Nanobody replacements against a T9SS type A sorting domain

The binder covers a largely hydrophobic face of a T9SS type A sorting domain-containing protein from an Ignavibacteria bacterium, made up of several strands and neighboring loops. The structures here are modeled, so every effect on binding is a prediction rather than a measurement.

Target: MSVDEHSIAASPLPTLRLLPNPATGSVRVETGGAEIATVNVVDILGKVLDVPRSGATLDTSMLPAGMYVVMARVNNAVMSAMLMICNP

Starting nanobody: QVQLVESGGGSVQAGGSLRLSCAASGNISSYLLMGWFRQGPGKEREGVASILIFNGNTYYTDSVKGRFTISQDNAKNTIYLQMNSLKPEDTAMYFCAGVRYDTDSDSDPGARRYWGRGTQVTVSS

Predicted complex (target, then binder):
Amino acid sequence: MSVDEHSIAASPLPTLRLLPNPATGSVRVETGGAEIATVNVVDILGKVLDVPRSGATLDTSMLPAGMYVVMARVNNAVMSAMLMICNP
Amino acid sequence: QVQLVESGGGSVQAGGSLRLSCAASGNISSYLLMGWFRQGPGKEREGVASILIFNGNTYYTDSVKGRFTISQDNAKNTIYLQMNSLKPEDTAMYFCAGVRYDTDSDSDPGARRYWGRGTQVTVSS
């Protein structure tokens, strides 16, 4: 049995594709057709936000402009990305 | 089971320094972000600093910018809050928080924010 890496720069979660980013009212989670089990949007203080989703599309129209993080489970992998919300 | 355990609180005179630690159960790299909150007597809990574990970006409330530094040590599964130039108004119970994917609930999987029990910081003038 091999012992591990004790990588000091531990690998971050794999990067989620979000389009468009910045978004103004909606954002699509691009997966190439892979199933999305869950999606969560979190503000920079860690508050988990209730953001409506239809399929791969998040309705961000009620979010104030600012920085957010999206976390999703895609094909048993947990992935994340920064999301910028801009007003027109 | 998620556990966040704070340490390093105590009493210090104004102008002094303290370093808070928050040890996380499991692998810290599975967290989306972690951070520090504080609650002073008779006040609501407020955010102090956060760090996005996946990219290292940090954020601070205005009243602590330039004095406090949040950092992570992934090998120790720990985040820190270095608090310098402490003021009496920094007196509060300080709480660690972390957000990660909850795989233990079949009925409600997803991101959840977890809290530690807190550590007291008292700054005397």
């Amino acid at each position: 049995m091999s012992v591990d890496e004790h990588s000091i720069a531990a690998s971050p979660l794999p990067t989620l594709r979000l389009l468009p980013n910045p978004a103004t009212g909606s954002v699509r989670v691009e997966t190439g057709g892979a199933e999305i089990a869950t999606v969560n949007v979190v503000d920079i203080l860690g508050k988990v936000l209730d953001v409506p989703r239809s399929g791969a599309t998040l309705d961000t129209s009620m979010l104030p402009a600012g920085m957010y993080v999206v976390m999703a489970r895609v094909n048993n992998a947990v992935m994340s990305a920064m999301l910028m919300i801009c007003n027109p | 089971q998620v556990q966040l355990v704070e340490s390093g609180g105590g009493s210090v005179q104004a102008g002094g320094s303290l370093r808070l630690s928050c040890a996380a159960s499991g692998n810290i790299s599975s967290y989306l972000l972690m951070g520090w909150f504080r609650q002073g007597p008779g006040k609501e809990r407020e955010g102090v600093a956060s760090i996005l574990i996946f990219n290292g970006n940090t954020y601070y409330t205005d009243s602590v910018k330039g004095r406090f530094t949040i950092s992570q040590d992934n090998a120790k599964n720990t985040i820190y809050l270095q608090m310098n130039s402490l003021k009496p108004e920094d007196t509060a119970m300080y709480f660690c928080a972390g957000v990660r994917y909850d795989t233990d609930s079949d009925s409600d999987p997803g991101a959840r924010r977890y809290w530690g029990r807190g550590t007291q910081v008292t700054v005397s003038s």

Numbering is sequential along each chain, without an antibody scheme. Each round modifies the best design so far and is compared with it.

Round 1 makes the replacement L32I in CDR1, where leucine rests on target V42, V69 and M71. This is predicted to weaken binding. Isoleucine reaches target L13 but leaves V42, and binder F54 loses target V69. Branching nearer the backbone probably suits this patch less well.

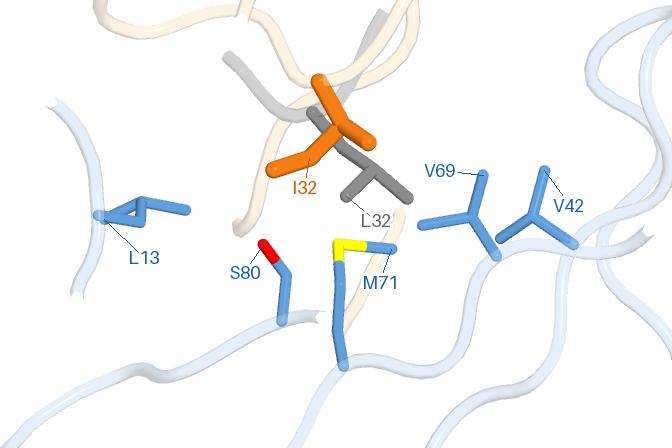
L32I near target V42, V69 and M71, with the old side chain gray, the new one orange and target residues blue. Only one of the repeated predictions is pictured each time, with dashes for its possible hydrogen bonds; the text follows the consensus of the predictions, so the two can differ.

Round 2 tries R100K in CDR3, at an arginine that only grazes target M71. Predicted binding is essentially unchanged. Lysine keeps the charge and the marginal contact, and R100 stays.

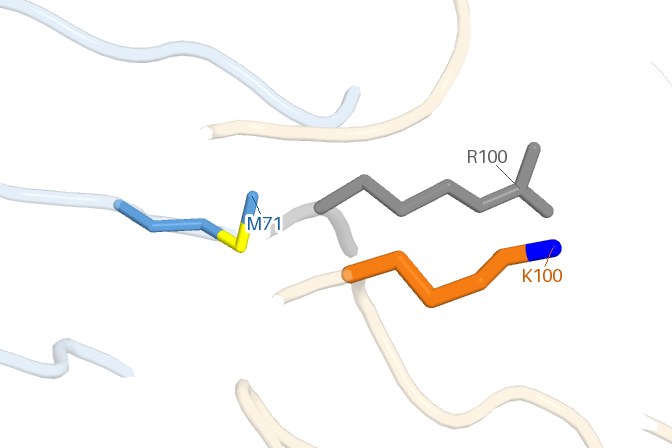
R100K beside target M71.

Round 3 combines L32I with V99S and Y101W in CDR3. L32 covers target V42, V69 and M71, V99 meets target V42 and G46, and Y101 lies against target T38, M71, R73 and V78, hydrogen bonding to T38. The set is predicted to weaken binding. Serine bonds to the target G46 backbone and tryptophan adds target A72, but the T38 bond goes and binder F54 leaves target M82. Neither I32 nor S99 covers target V42, a plausible cost.

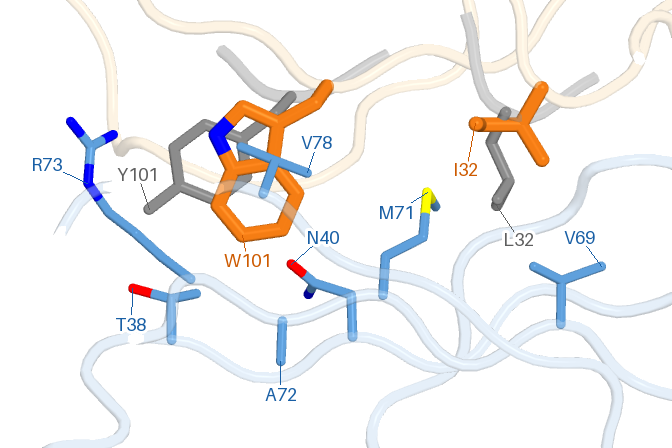
Y101W and L32I near target T38, V69, M71, R73 and V78.

Round 4 brings together L32F, V99H and T103E. L32 and V99 share target V42, while T103 in CDR3 has no lasting contact. Together they are predicted to weaken binding greatly. The binder shifts: F32 meets target M71 and V78, H99 adds target V48, and E103 stays free. Binder L52 and F54 both lose target V69, and F54 also loses M82. The larger rings may displace the binder, though neither is tested alone.

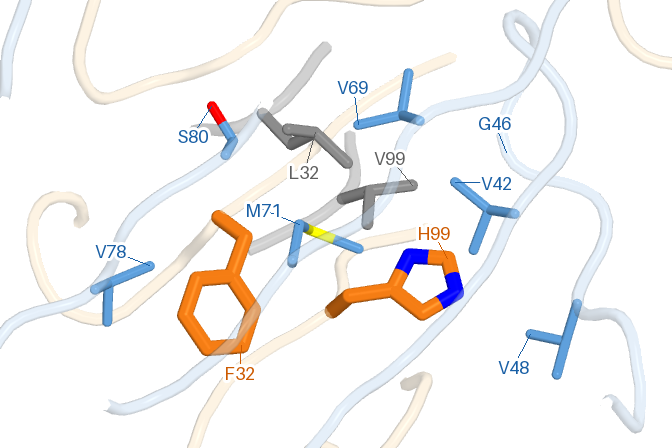
L32F and V99H near target V42, G46, V48, M71 and V78.

Round 5 changes a CDR3 arginine that brushes target V48, with R112K. The replacement is predicted to strengthen binding and is carried forward. Lysine touches V48 just as lightly, so the contacts do not explain the gain.

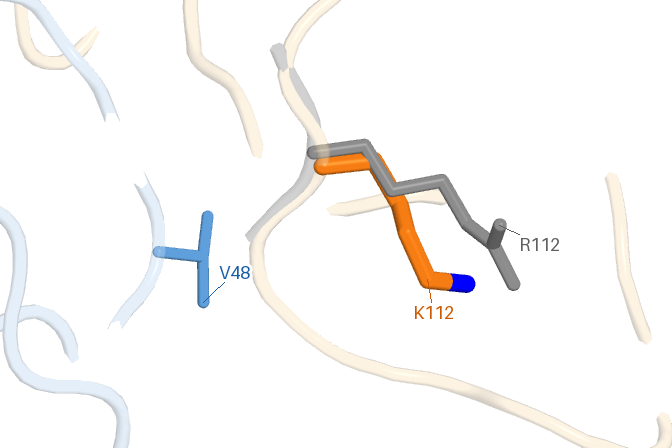
R112K beside target V48.

Round 6 tests F54T in CDR2, where the ring lies on target V69, A81 and M82. Weaker binding is predicted. Threonine gives up all three and meets target L13 instead, probably being too small and polar to cover that surface.

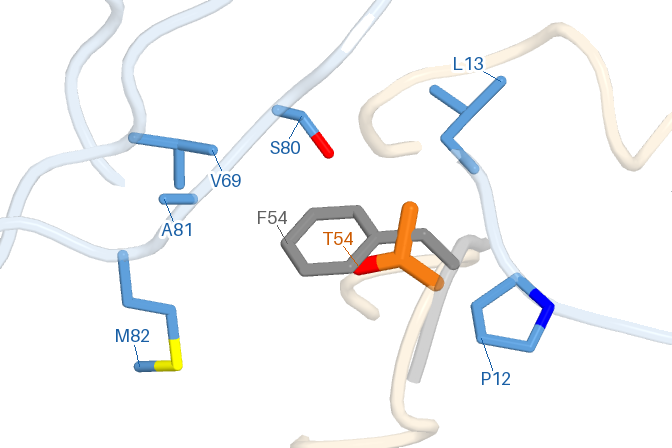
F54T with target L13, V69, A81 and M82.

Round 7 makes S50T in CDR2, at a serine that hydrogen bonds to the target I44 backbone. This is predicted to strengthen binding, and T50 joins the best design so far. The bond survives, although binder L33 loses target I44. Threonine's extra methyl may fill space there or steady the hydroxyl.

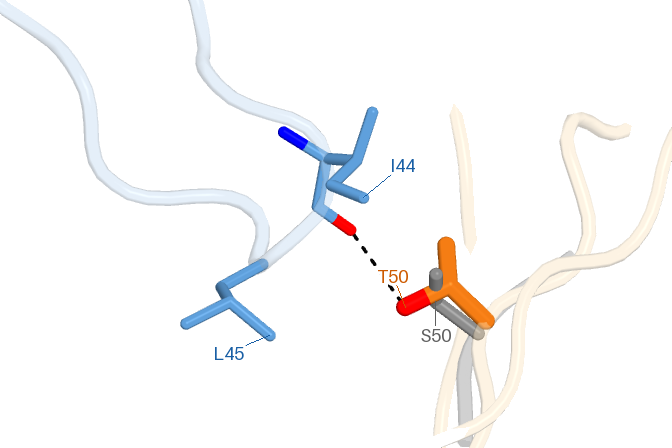
S50T beside target I44 and L45.

Round 8 introduces S105P at a CDR3 position with no stable target contact. The prediction is for about the same binding, so serine stays. Proline also remains clear of the target, while binder P109 settles against target T38 without evident benefit.

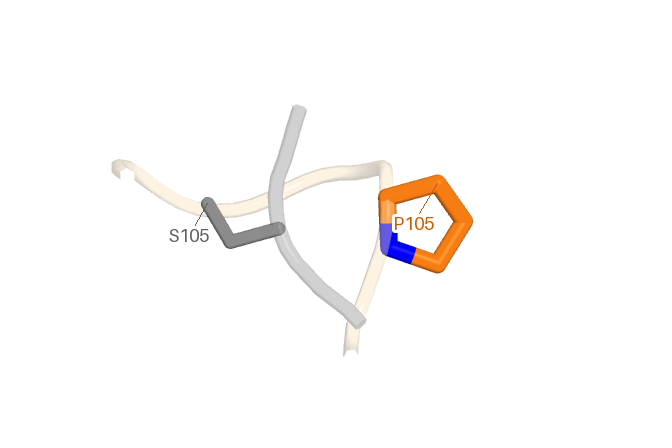
S105P, with no target residue close enough to show.

Round 9 tries Y31R in CDR1, where tyrosine only skims target L13. It is predicted to weaken binding sharply. Arginine skims L13 too, and binder Y101 even regains a hydrogen bond to target T38, so the contacts leave the loss unexplained. The ring may help shape its own loop.

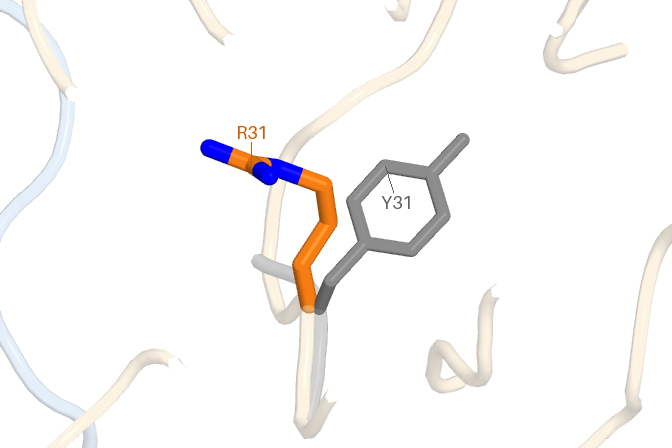
Y31R, with no target residue near enough to draw.

Round 10 joins S29R in CDR1 with P109L and R113K in CDR3. S29 rests on target A10 and P109 grazes target T38, while R113 bonds to the target L45 backbone and lies against G46 and K47. Predicted binding is much weaker. R29 and L109 only brush target S11 and N40, respectively. K113 keeps the bond but loses target K47, and binder Y101 leaves target T38. These losses may add up, but no single replacement can be blamed.

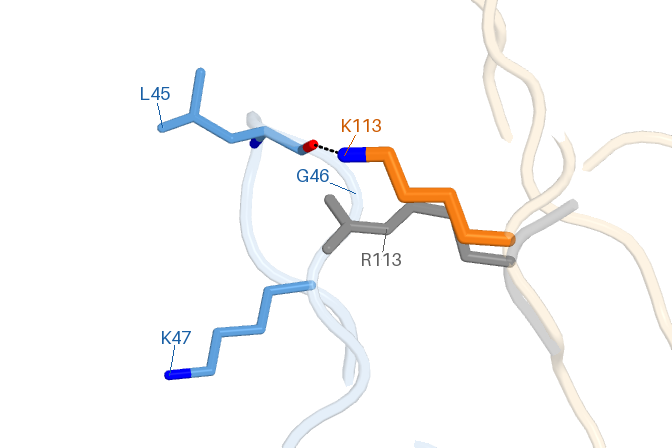
R113K beside target L45, G46 and K47.

Round 11 combines S29Q, L33N and Y101F. S29 touches target A10, L33 in CDR1 touches target G46, and Y101 spans target T38, M71, R73 and V78. The trio is predicted to weaken binding severely. The binder has no reliable placement, so new contacts cannot be read. Putting a polar amide in place of L33 is one possible cause.

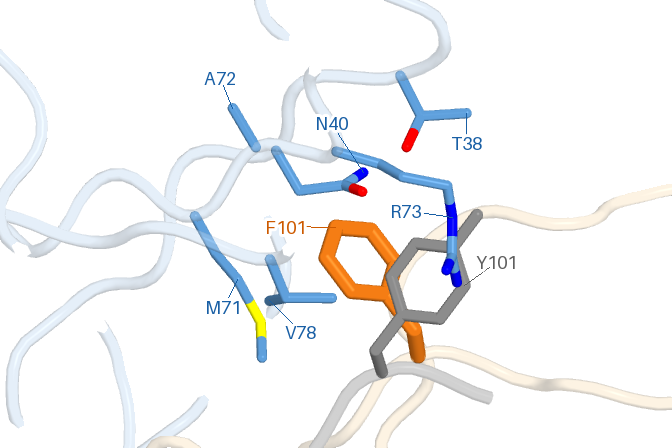
Y101F with target T38, M71, R73 and V78.

Round 12 makes L33F along with L52D and Y59R in CDR2. The old residues rest, in order, on target G46, on target V69 and M82, and on target I44. Binding is predicted to be far weaker, again with no dependable placement. Two new charges facing nonpolar side chains could be costly, as could the added bulk at binder position 33.

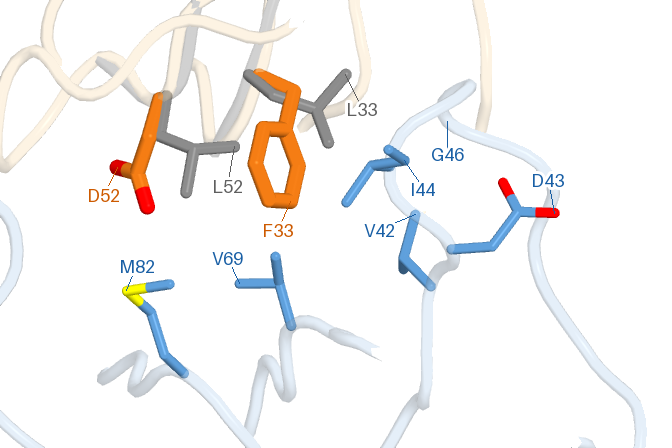
L33F and L52D, overlaid on the earlier design's pose, near target I44, G46, V69 and M82.

Round 13 groups S29T, L52I and S105P. S29 meets target A10, L52 meets target V69 and M82, and S105 is free. The combination is predicted to strengthen binding, and all three are kept. T29 hydrogen bonds to the target S11 backbone, I52 holds only target M82, and P105 stays free. Binder P109 gains target T38 as Y101 loses it. Since S105P alone made no difference, T29 or I52 seems the likelier source, though their shares are unknown.

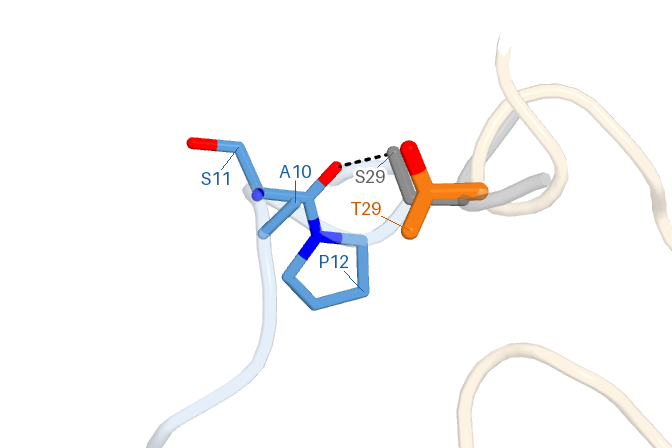
S29T beside target A10, S11 and P12.

Round 14 tests Y101V, where the ring now covers target M71, R73 and V78. The replacement is predicted to weaken binding. Valine keeps only M71, apparently too short for the rest. Binder L32 also loses target V42 and V69, despite new contacts from binder I52 to target V69 and from binder Y59 to target M67.

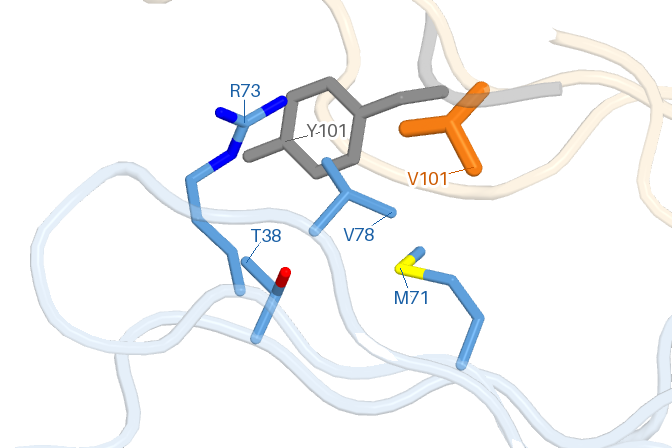
Y101V with target M71, R73 and V78.

Round 15 makes V99N, at the valine lying on target V42 and G46. A large weakening of binding is predicted. Asparagine bonds to the G46 backbone but leaves V42, and the binder shifts. Binder Y101 loses target R73, and the backbone bond to target N40 passes from binder A111 to P109. A new hydrogen bond seems a poor trade for nonpolar cover here.

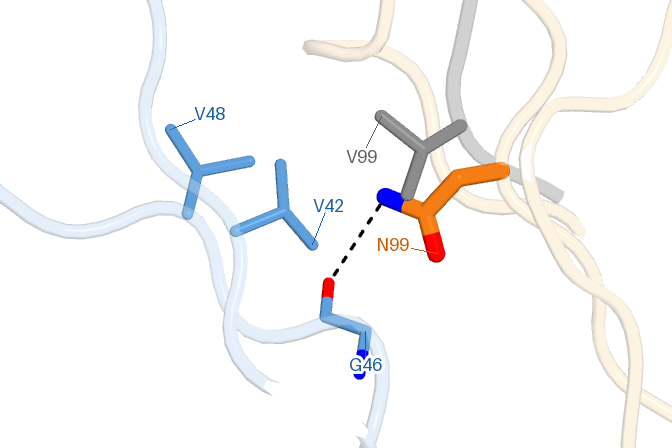
V99N near target V42, G46 and V48.

Round 16 tries L33M, where leucine contacts target G46. Predicted binding holds about level, and leucine is retained. Methionine keeps G46 and adds target I44, suggesting that a flexible hydrophobic chain of similar size serves equally well.

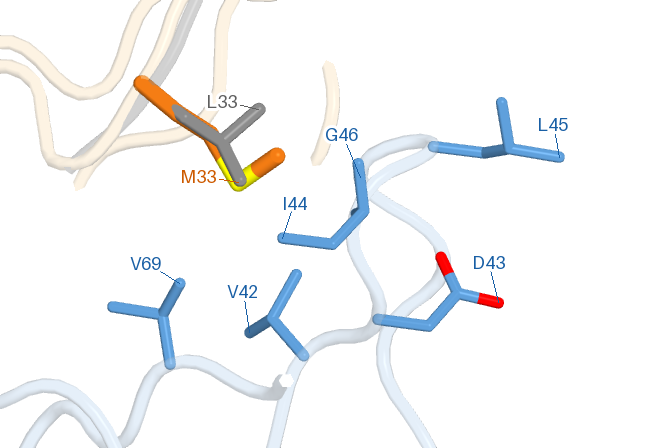
L33M beside target I44 and G46.

Round 17 makes L33G at the same leucine on target G46. This is predicted to weaken binding drastically, and no trustworthy placement emerges. Glycine probably leaves a gap and loosens the loop, whereas leucine and methionine both fill the space.

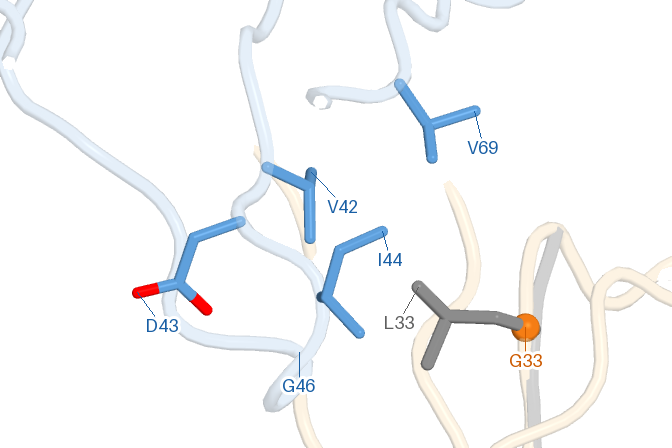
L33G, overlaid on the earlier design's pose, near target I44 and G46.

The best design overall comes from round 13 and carries S29T, S50T, L52I, S105P and R112K. It is predicted to bind far more strongly than the start, with a confidently modeled interface.

Final nanobody: QVQLVESGGGSVQAGGSLRLSCAASGNITSYLLMGWFRQGPGKEREGVATIIIFNGNTYYTDSVKGRFTISQDNAKNTIYLQMNSLKPEDTAMYFCAGVRYDTDPDSDPGAKRYWGRGTQVTVSS

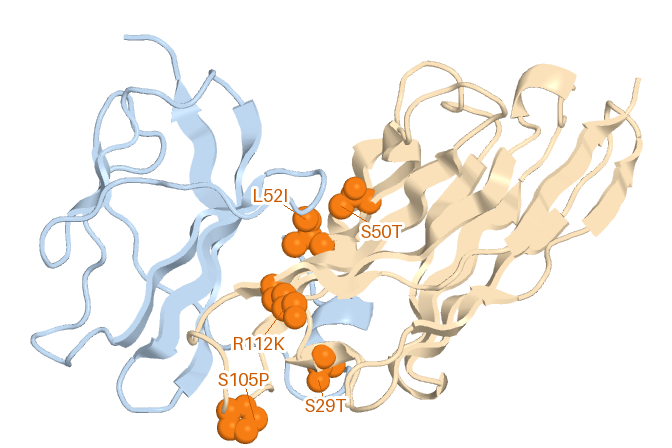
The final complex, with the target pale blue, the binder pale orange and the side chains that differ from the start as orange spheres.

The predictions favor well-fitted hydrophobic cover of target V42, V69, M71 and M82. On the binder, that means leucine at 32, valine at 99, leucine or methionine at 33, isoleucine or leucine at 52, and aromatic rings at 54 and 101. Binder F37 and Y59 cover target L45 and I44, though neither is tested alone. Around this core, the favored design hydrogen bonds from T29, T50 and R113 to the backbone of target S11, I44 and L45, and from the A111 backbone to target N40. Binder Y31 and K112 are preferred despite their faint contacts.

The predictions argue against shrinking binder positions 33, 54 or 101, making 99 polar, or putting arginine at 31. Extra bulk at 32 and 99 and charges at 52 and 59 also look unfavorable, though that evidence comes only from combined replacements.